# A nanobody against a Negativicutes phosphoesterase

The target is a phosphoesterase from Negativicutes, possibly one domain of a larger protein: MKIGIISDTHGHEMAWAHACERFFAGADLILHAGDVLYHGPRNPMKADYNPAGLVARINSCSVPVVIAKGNCDSSVDASCLEMPIEAPYAYVVWEGLRIVVTHGDAVMSDAEKDAMAKHLKADLFISGHIHQTVLEKRGATVFLNPGSAALSKRADGRNTVAVLEDGKIRIFDIDTGDVLHELAL

The starting binder is a 121-residue nanobody: QVQLVESGGGLVQAGGSLRLSCAASGRTDIIDFMGWFRQAPGKEREFVAVVYVRTGYRDYAHSVKGRFTISRDNAKNTVYLQMNSLKPEDTAVYYCAVRLEDEYGNYEQYWGQGTQVTVSS

Modelled complex:
């Protein structure tokens, strides 16, 4: 009944820890939309950048974690993480919902995302990559980007996660707990 | 380098409407977002509305959602804020904001000089 949704952690251990402690309590599943461990050359490293620590936390998580491959995710990550990094997308069916998770680095435009969602008959289409939140319904599909939990590119600078619970998606500011967006499936 | 030319603002009675505009010139090819912030006397500057240029996605502060509409004229690199159903609580100096993002992910943000909006009860 509850799914945690996070993206673009880029090795920031405490962003993951805070998301789990503050928002993902009681979750049945966590979906990570990619760019898990490495900052990449285009992103700053913050004080909590600790890829090894983040691996340890993800591997010890009692909640199943499904990961879609992002452009910064490497073969080394696949050898260290105790769950697959799925490419070109992760596909999850949960209580009749068809959920597609793709980082969005190879499927950039709204037209491409719309075509993929239609082809796969997605109820929920989750992407990351741009570090900005999106929550909107187009046709039969809800499109969600949870933003970045660590390296937000939102105009207000807020780091974010999303939760699907009781047929409703909410995007939260990780630091304040404020609900920034919500939408019923 | 980006130059911002703001217009709009003024005095209006509660329930009224105003339209703000902000035209950007210079390095407009790397604009990441265009948007509006506001600052009421004695308060911190707060987010109002934004359009992200790459995706076209628009976002609003909770306090203005449903009443304010942001839009963009791509050809003119101009952003507009249509403010309807204005309340005295909307009284503030409104600042246009434009953020540039270079190929290395470095940000540079530019602010307009600000436009006073006063809503009388």
């Amino acid at each position: 009944m509850k799914i945690g949704i996070i993206s673009d952690t880029h090795g920031h251990e405490m962003a993951w820890a805070h998301a789990c402690e503050r928002f993902f309590a009681g979750a049945d599943l966590i979906l990570h939309a990619g760019d898990v461990l490495y900052h990449g050359p285009r992103n700053p490293m913050k004080a909590d950048y600790n890829p090894a620590g983040l691996v340890a936390r993800i591997n010890s998580c009692s909640v199943p974690v499904v990961i879609a491959k992002g452009n910064c995710d490497s073969s080394v990550d696949a050898s260290c993480l105790e769950m697959p990094i799925e490419a070109p997308y992760a596909y999850v069916v949960w209580e009749g919902l068809r959920i597609v998770v793709t980082h969005g680095d190879a499927v950039m435009s709204d037209a491409e995302k719309d075509a993929m969602a239609k082809h796969l008959k997605a109820d929920l289409f989750i992407s990351g990559h741009i570090h900005q939140t999106v929550l909107e319904k187009r046709g039969a599909t809800v499109f969600l980007n949870p933003g970045s939990a660590a390296l937000s590119k939102r105009a207000d600078g807020r780091n974010t996660v999303a939760v699907l619970e009781d047929g409703k998606i909410r995007i939260f500011d990780i630091d304040t707990g404020d609900v920034l967006h919500e939408l019923a499936l | 380098q980006v130059q911002l030319v703001e217009s709009g603002g003024g005095l209006v009675q509660a329930g009224g409407s105003l339209r703000l505009s902000c035209a950007a010139s210079g390095r407009t090819d790397i604009i990441d977002f265009m948007g509006w912030f506001r600052q009421a006397p004695g308060k911190e500057r707060e987010f109002v509305a934004v359009v992200y240029v790459r995706t076209g996605y628009r976002d609003y502060a909770h306090s203005v959602k449903g009443r304010f509409t942001i839009s963009r004229d791509n050809a003119k690199n101009t952003v507009y804020l249509q403010m309807n159903s204005l309340k005295p609580e909307d009284t503030a100096v409104y600042y246009c904001a434009v953020r540039l993002e270079d190929e290395y992910g470095n940000y540079e943000q530019y602010w307009g000089q600000g436009t006073q909006v006063t809503v009388s009860s």

The site consists mostly of target loops, including Pro41 to Pro44, Ile130 and Gln132, and Leu151 to Asp156, with Val134 and His181 on strands. Residues are numbered sequentially along each chain, without an antibody numbering scheme.

Every structure and binding effect here is a model's estimate, plausible but never measured. Each candidate carries swaps in the nanobody and is compared with the current lead, the best design up to that point.

## CDR2 and CDR3 along the target's loops and strands

What does Y57W do in CDR2? Predicted affinity decreases. Tyr57 lies against the target's Thr133, Val134 and Glu136 and hydrogen-bonds to the Leu135 backbone. Tryptophan spreads further, reaching His181, and bonds to the Thr133 backbone instead. The binder's Asp59 also ends up near the target's Asp156, so repulsion may offset the added surface.

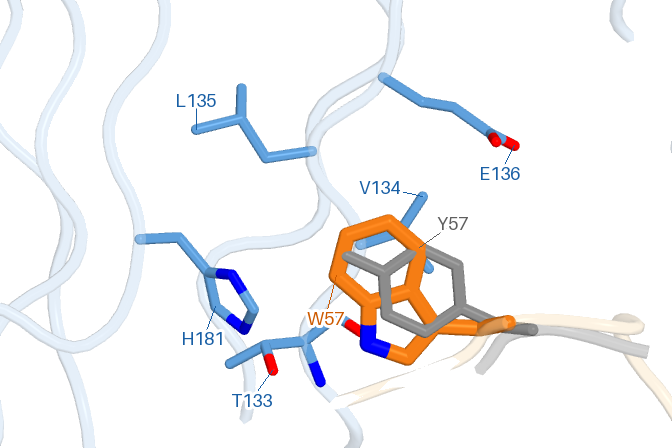
Y57W beside target Thr133 to Glu136 and His181, with the old side chain gray, the new one orange and target residues blue. The close-ups each come from a single predicted structure, whose polar contacts are dashed; the discussion ignores those that don't recur across predictions.

How do Y107D and Q109R fare together in CDR3? Predicted affinity is essentially unchanged, and neither is kept. Position 107 gives up its contact with the target's Lys153, while Arg109 reaches the backbone of target Ala155, which glutamine did not. The binder's Asp59 again nears target Asp156. Gains and losses may be cancelling.

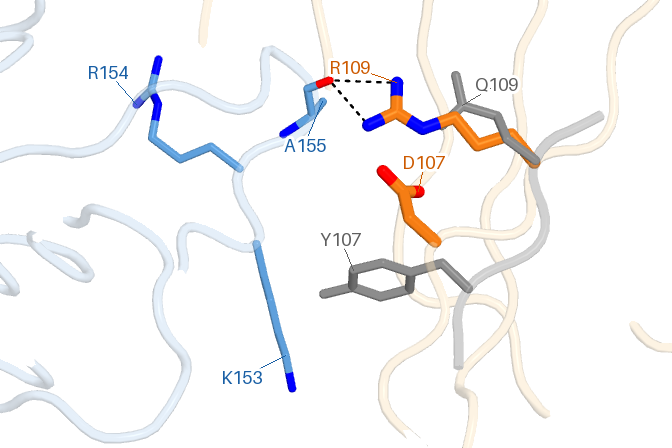
Q109R and Y107D with target Lys153, Arg154 and Ala155.

What about Y52G in CDR2 with Y104V in CDR3? The calculation strongly disfavors the pair. Tyr52 rests against the target's Gln132 and Arg154 and hydrogen-bonds to the Ala155 backbone; glycine does none of this. Position 104 only grazes target Arg42 either way, so losing Tyr52 is the likelier cause.

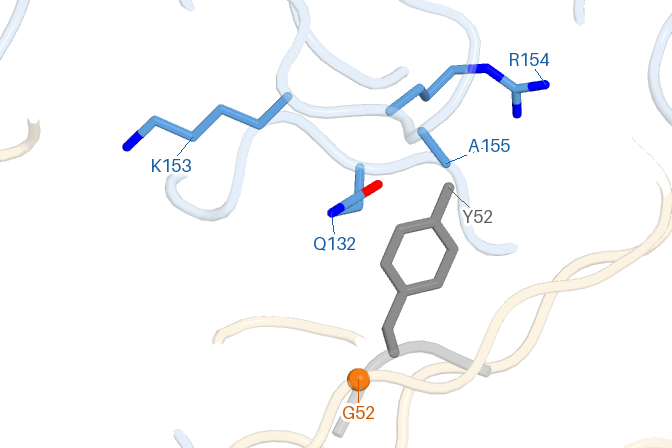
Y52G with target Gln132 and Lys153 to Ala155.

Does E101M, in CDR3, change the picture? Predicted affinity falls sharply. Glu101 forms a salt bridge with the target's Lys153, which uncharged methionine cannot replace. The candidate has no reliable docked position, suggesting that this charge pair helps to locate the starting design.

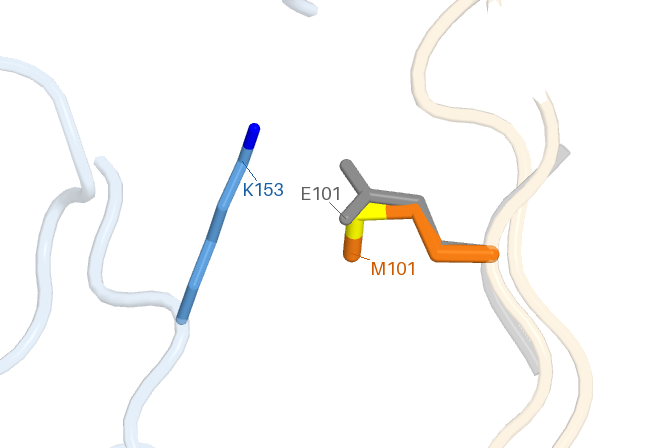
E101M, laid onto the earlier design's pose, with target Lys153.

And Y52I on its own? It is heavily disfavored in the calculation, and the model cannot place the nanobody with confidence. Isoleucine is hydrophobic, but lacks both the flat ring that meets the target's Gln132 and Arg154 and a hydroxyl for hydrogen bonding. Hydrophobicity alone seems insufficient here.

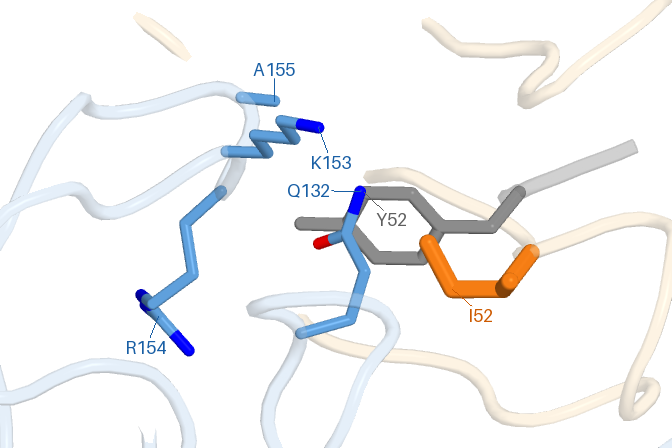
Y52I with target Gln132 and Lys153 to Ala155.

What happens with the neighboring CDR2 swaps R54L and T55D? Predicted affinity decreases greatly, and the binding geometry becomes uncertain. Both original residues brush the target's Ile130, and Thr55 also lies near target Asp110. Removing a positive charge and adding a negative one near that aspartate could be costly, though such light contacts explain little.

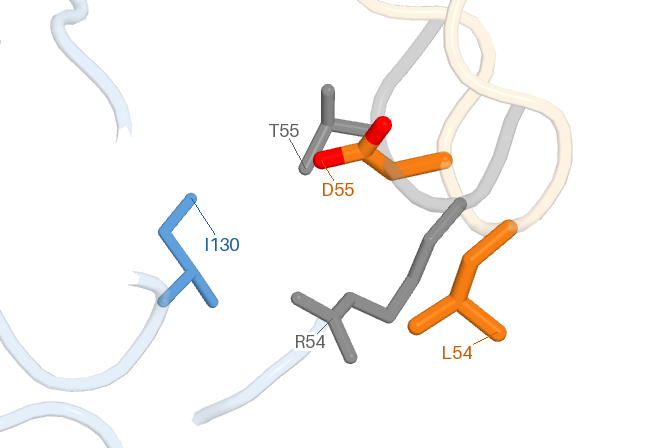
T55D and R54L with target Ile130.

How does the combination of Y52W, Y104K and G105T do? The calculation goes strongly against it and yields no dependable complex. Tryptophan may not fit where Tyr52 meets the target's Ala155. Lys104 would bring positive charge toward target Arg42, and threonine would restrict a flexible glycine beside it. Any of these could be responsible.

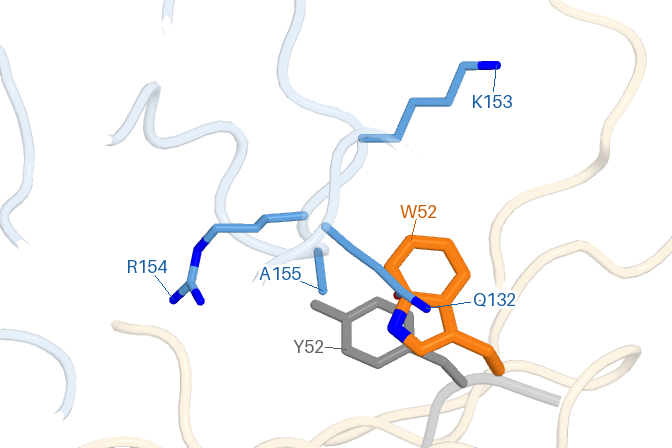
Y52W with target Gln132 and Lys153 to Ala155.

What of Y104W alone? The prediction hardly moves, so Tyr104 stays. Both rings merely skim the target's Arg42, and the larger one apparently finds nothing more to hold.

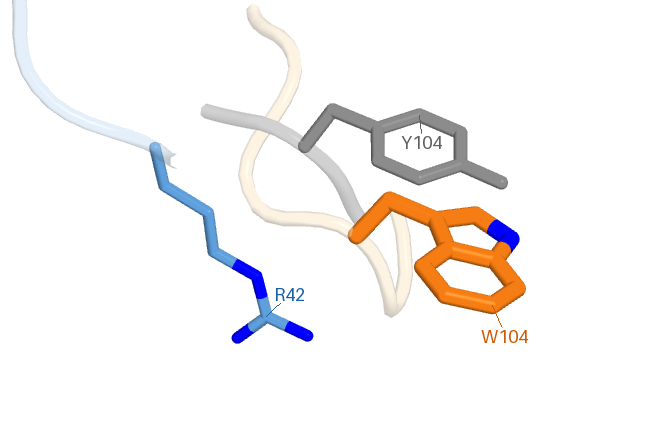
Y104W with target Arg42.

What follows from V53F in CDR2 and N106L in CDR3? Predicted affinity increases, and this candidate becomes the current lead. Position 53 makes no lasting target contact before or after, while Leu106 gains a faint one with target Arg42. The contacts do not explain the gain, which could reflect a change in loop shape.

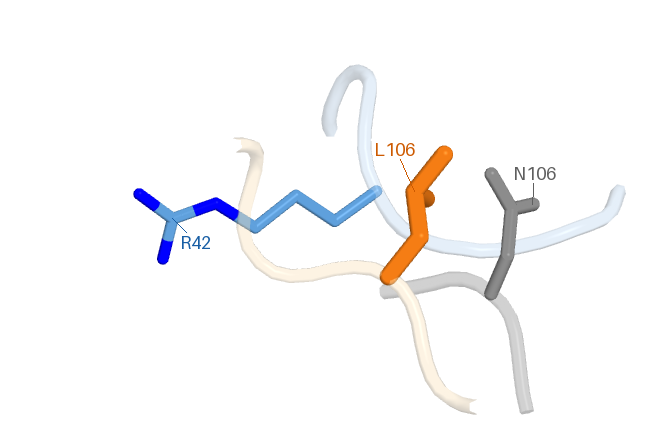
N106L with target Arg42.

Now, what do Y57G, R58T and Y107D do together? The calculation favors them, and all three are carried forward. Glycine abandons Tyr57's contacts with the target's Thr133, Val134, Leu135 and His181. Thr58 only brushes His181, and Asp107 retains just a trace of the tyrosine's contact with target Lys153. The binder's Arg54 settles against target Ile130, while its Phe37 loses touch with target Ala155.

CDR2 may sit better without the ring at 57, and aspartate suits the positive charge of the target's Lys153, but no single swap can be credited.

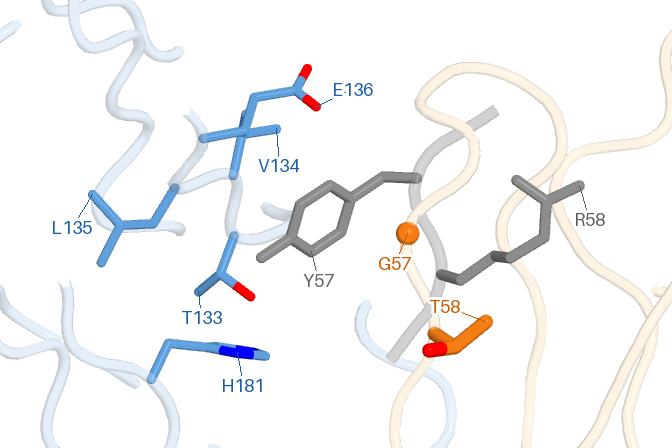
Y57G and R58T with target Thr133 to Glu136 and His181.

## CDR1 and the surroundings of target Ala155

Does I30N, in CDR1, matter? Computed affinity stays about level, and the swap is not kept. Neither isoleucine nor asparagine holds a contact with the target, which probably explains the indifference to polarity.

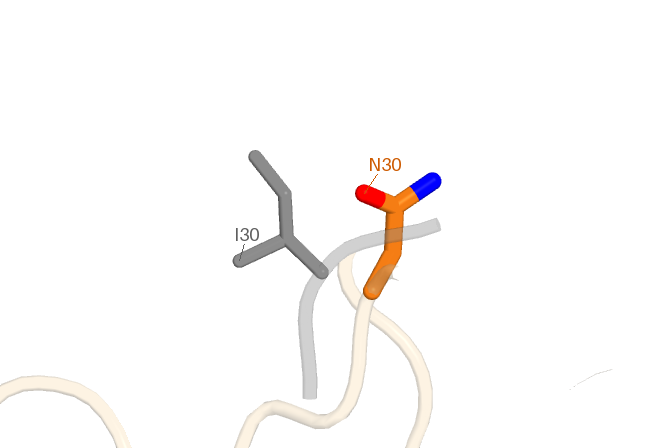
I30N, with no target residue close enough to be drawn.

What does Q109R do by itself in the current lead? Predicted affinity rises, and Arg109 is adopted. Its longer side chain hydrogen-bonds to the backbone of target Ala155, where glutamine made no stable contact. The binder's Tyr104 also settles onto target Pro41 and Arg42. These gains seem to outweigh a cost at the binder's Arg99, which loses its bond to the target's Lys153 backbone and sits near that lysine's positive charge.

The same Ala155 bond appeared earlier alongside Y107D with no net predicted benefit, so its value may depend on the surrounding design.

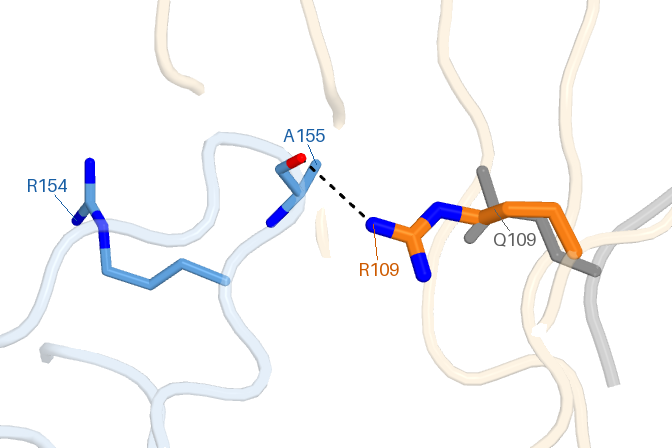
Q109R with target Arg154 and Ala155.

How about R54F, back in CDR2? The calculation disfavors it. Phenylalanine keeps arginine's contact with the target's Ile130 and adds Met108, so the contacts alone do not account for the decline. Arginine's charge or flexibility may matter, consistent with the earlier candidate carrying leucine here.

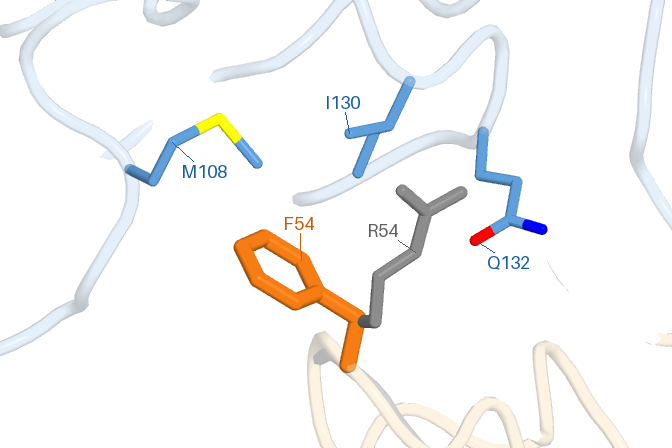
R54F with target Met108, Ile130 and Gln132.

What is the effect of F33E in CDR1? Predicted affinity drops steeply, with no trustworthy placement of the nanobody. Phe33 covers the target's Ala155 together with the binder's Phe47 and Val50. Glutamate would put a charge into this nonpolar cluster, where shedding its water is likely to be expensive.

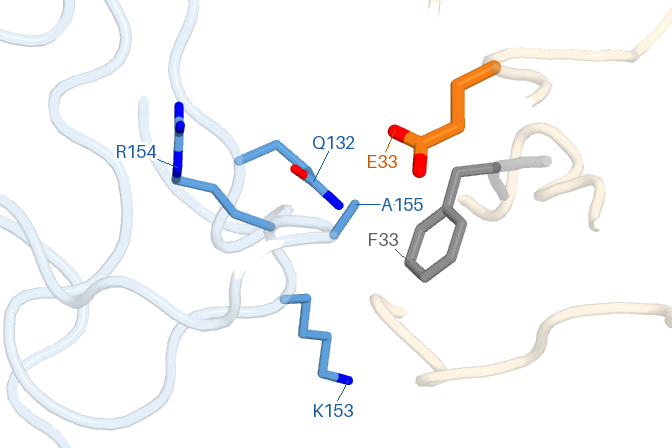
F33E with target Gln132 and Lys153 to Ala155.

And F33D combined with G105T and R109I? The calculation strongly disfavors this candidate and cannot settle on a complex. Aspartate again replaces the ring with a charge, and isoleucine cannot make Arg109's bond to target Ala155. Threonine may also disturb the backbone-to-backbone hydrogen bond that Gly105 now forms with target Arg42. Their shares cannot be separated.

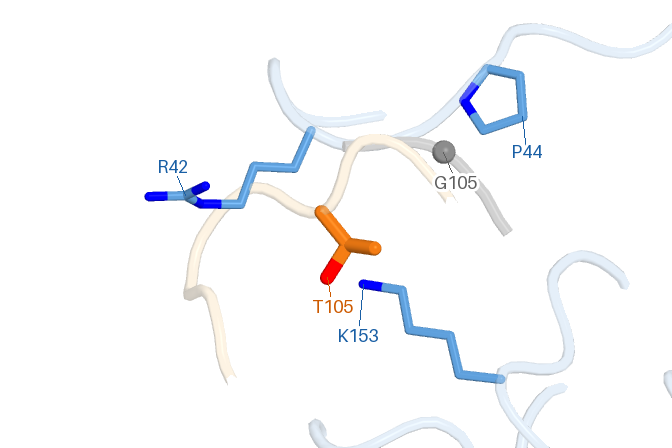
G105T, laid onto the earlier design's pose, with target Arg42, Pro44 and Lys153.

Where do Y52G, Y104P and R109N leave the design? Predicted affinity is far lower, and the docking is again unreliable. Glycine strips away Tyr52's hold on the target, and asparagine is probably too short to reach target Ala155. Proline removes the ring lying on target Pro41 and Arg42 and constrains CDR3.

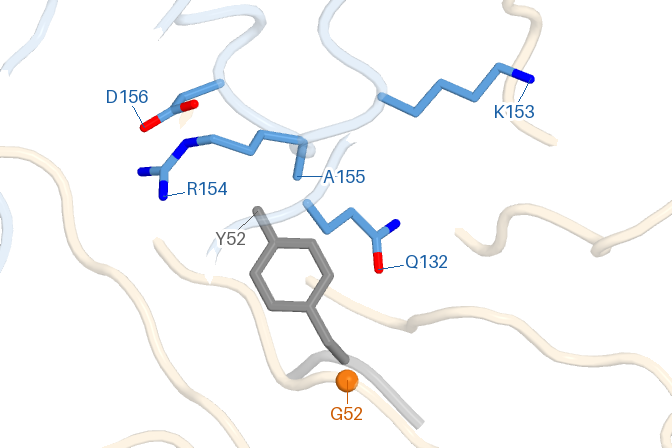
Y52G, laid onto the earlier design's pose, with target Gln132 and Lys153 to Asp156.

What comes of D32T, F33W and L106S? There is a large decrease in predicted affinity. Trp33 keeps contact with the target's Ala155 and adds a hydrogen bond to the Lys153 backbone, but Thr32 loses aspartate's bond to target Gln132. Leu106, by now nestled against target Pro44, Leu151 and Lys153, becomes a serine that holds none of them.

The binder's Asp102 and Gly105 also lose their backbone bonds to target Arg42, and its Tyr104 leaves target Pro41. CDR3 seems to loosen, so tryptophan cannot be judged separately.

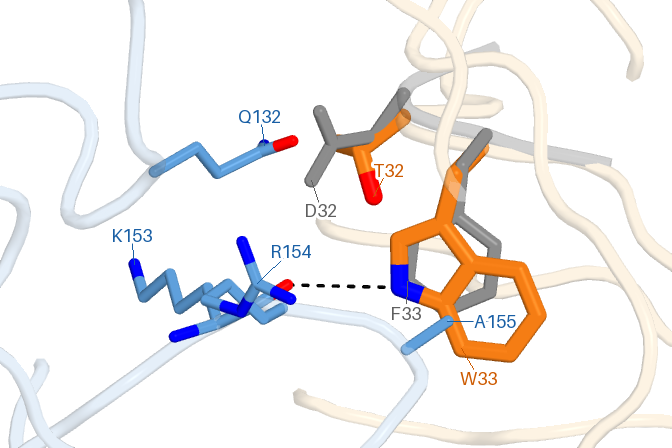
F33W and D32T with target Gln132 and Lys153 to Ala155.

How do F33L and the reversion T58R perform? The pair is strongly disfavored by the calculation. Leucine still meets the target's Ala155, and Arg58 just reaches target His181. CDR3 shifts, however: Tyr104 leaves target Pro41, the backbone bond to target Arg42 passes from Asp102 to Glu103, and Arg99 regains its bond to target Lys153. Earlier leads tolerated Arg58, which casts suspicion on the smaller side chain at 33 without proving it.

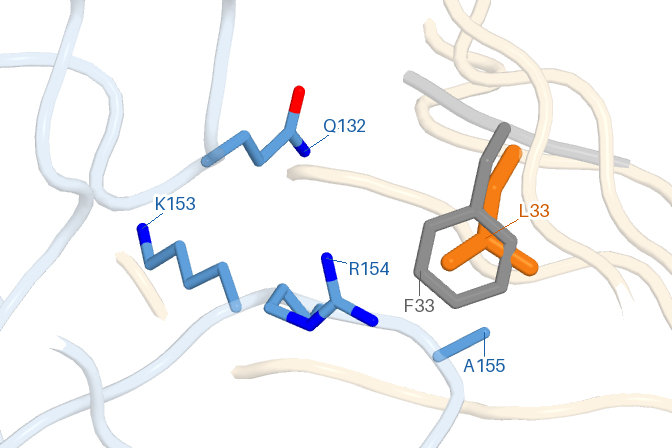
F33L with target Gln132 and Lys153 to Ala155.

## The interface as a whole

The best design carries V53F, Y57G, R58T, N106L, Y107D and Q109R. Its predicted affinity is far above that of the start, and its interface is modelled with confidence.

Its sequence is: QVQLVESGGGLVQAGGSLRLSCAASGRTDIIDFMGWFRQAPGKEREFVAVVYFRTGGTDYAHSVKGRFTISRDNAKNTVYLQMNSLKPEDTAVYYCAVRLEDEYGLDERYWGQGTQVTVSS

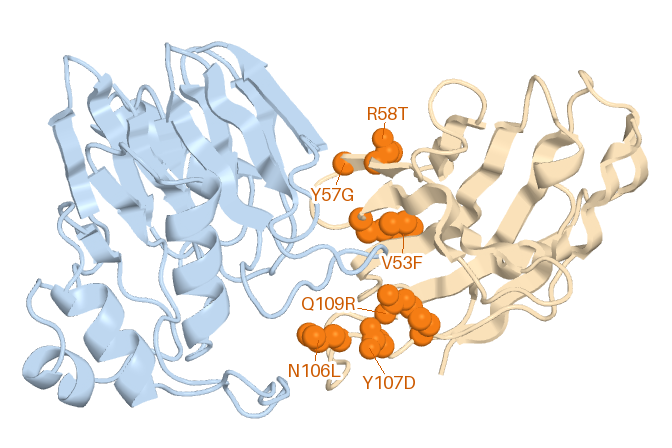
The final complex, with the target pale blue, the binder pale orange and side chains that differ from the start as orange spheres.

What does this target want? The predictions favor a nonpolar enclosure for its Ala155, built from the binder's Phe33, Phe37, Phe47 and Val50, with Tyr52 and Arg109 hydrogen-bonding to that alanine's backbone. Every candidate that replaces Phe33 or Tyr52 is strongly disfavored, although only F33E and Y52I test them alone.

Around this center, the favored design pairs the binder's Asp59 with target Arg154, Asp32 with target Gln132, and Arg54 with target Ile130. In CDR3, it sets an aromatic ring at 104 on target Pro41 and Arg42, keeps glycine at 105, and places leucine at 106 against target Pro44, Leu151 and Lys153. Glu101 is worth retaining, though its salt bridge is not among the final contacts.

The predictions advise against a negative charge at 33, a hydrophobic replacement at 54 or 101, and adding bulk simply to touch more of the target: tryptophan at 57 and phenylalanine at 54 both widen the contact yet lower predicted affinity.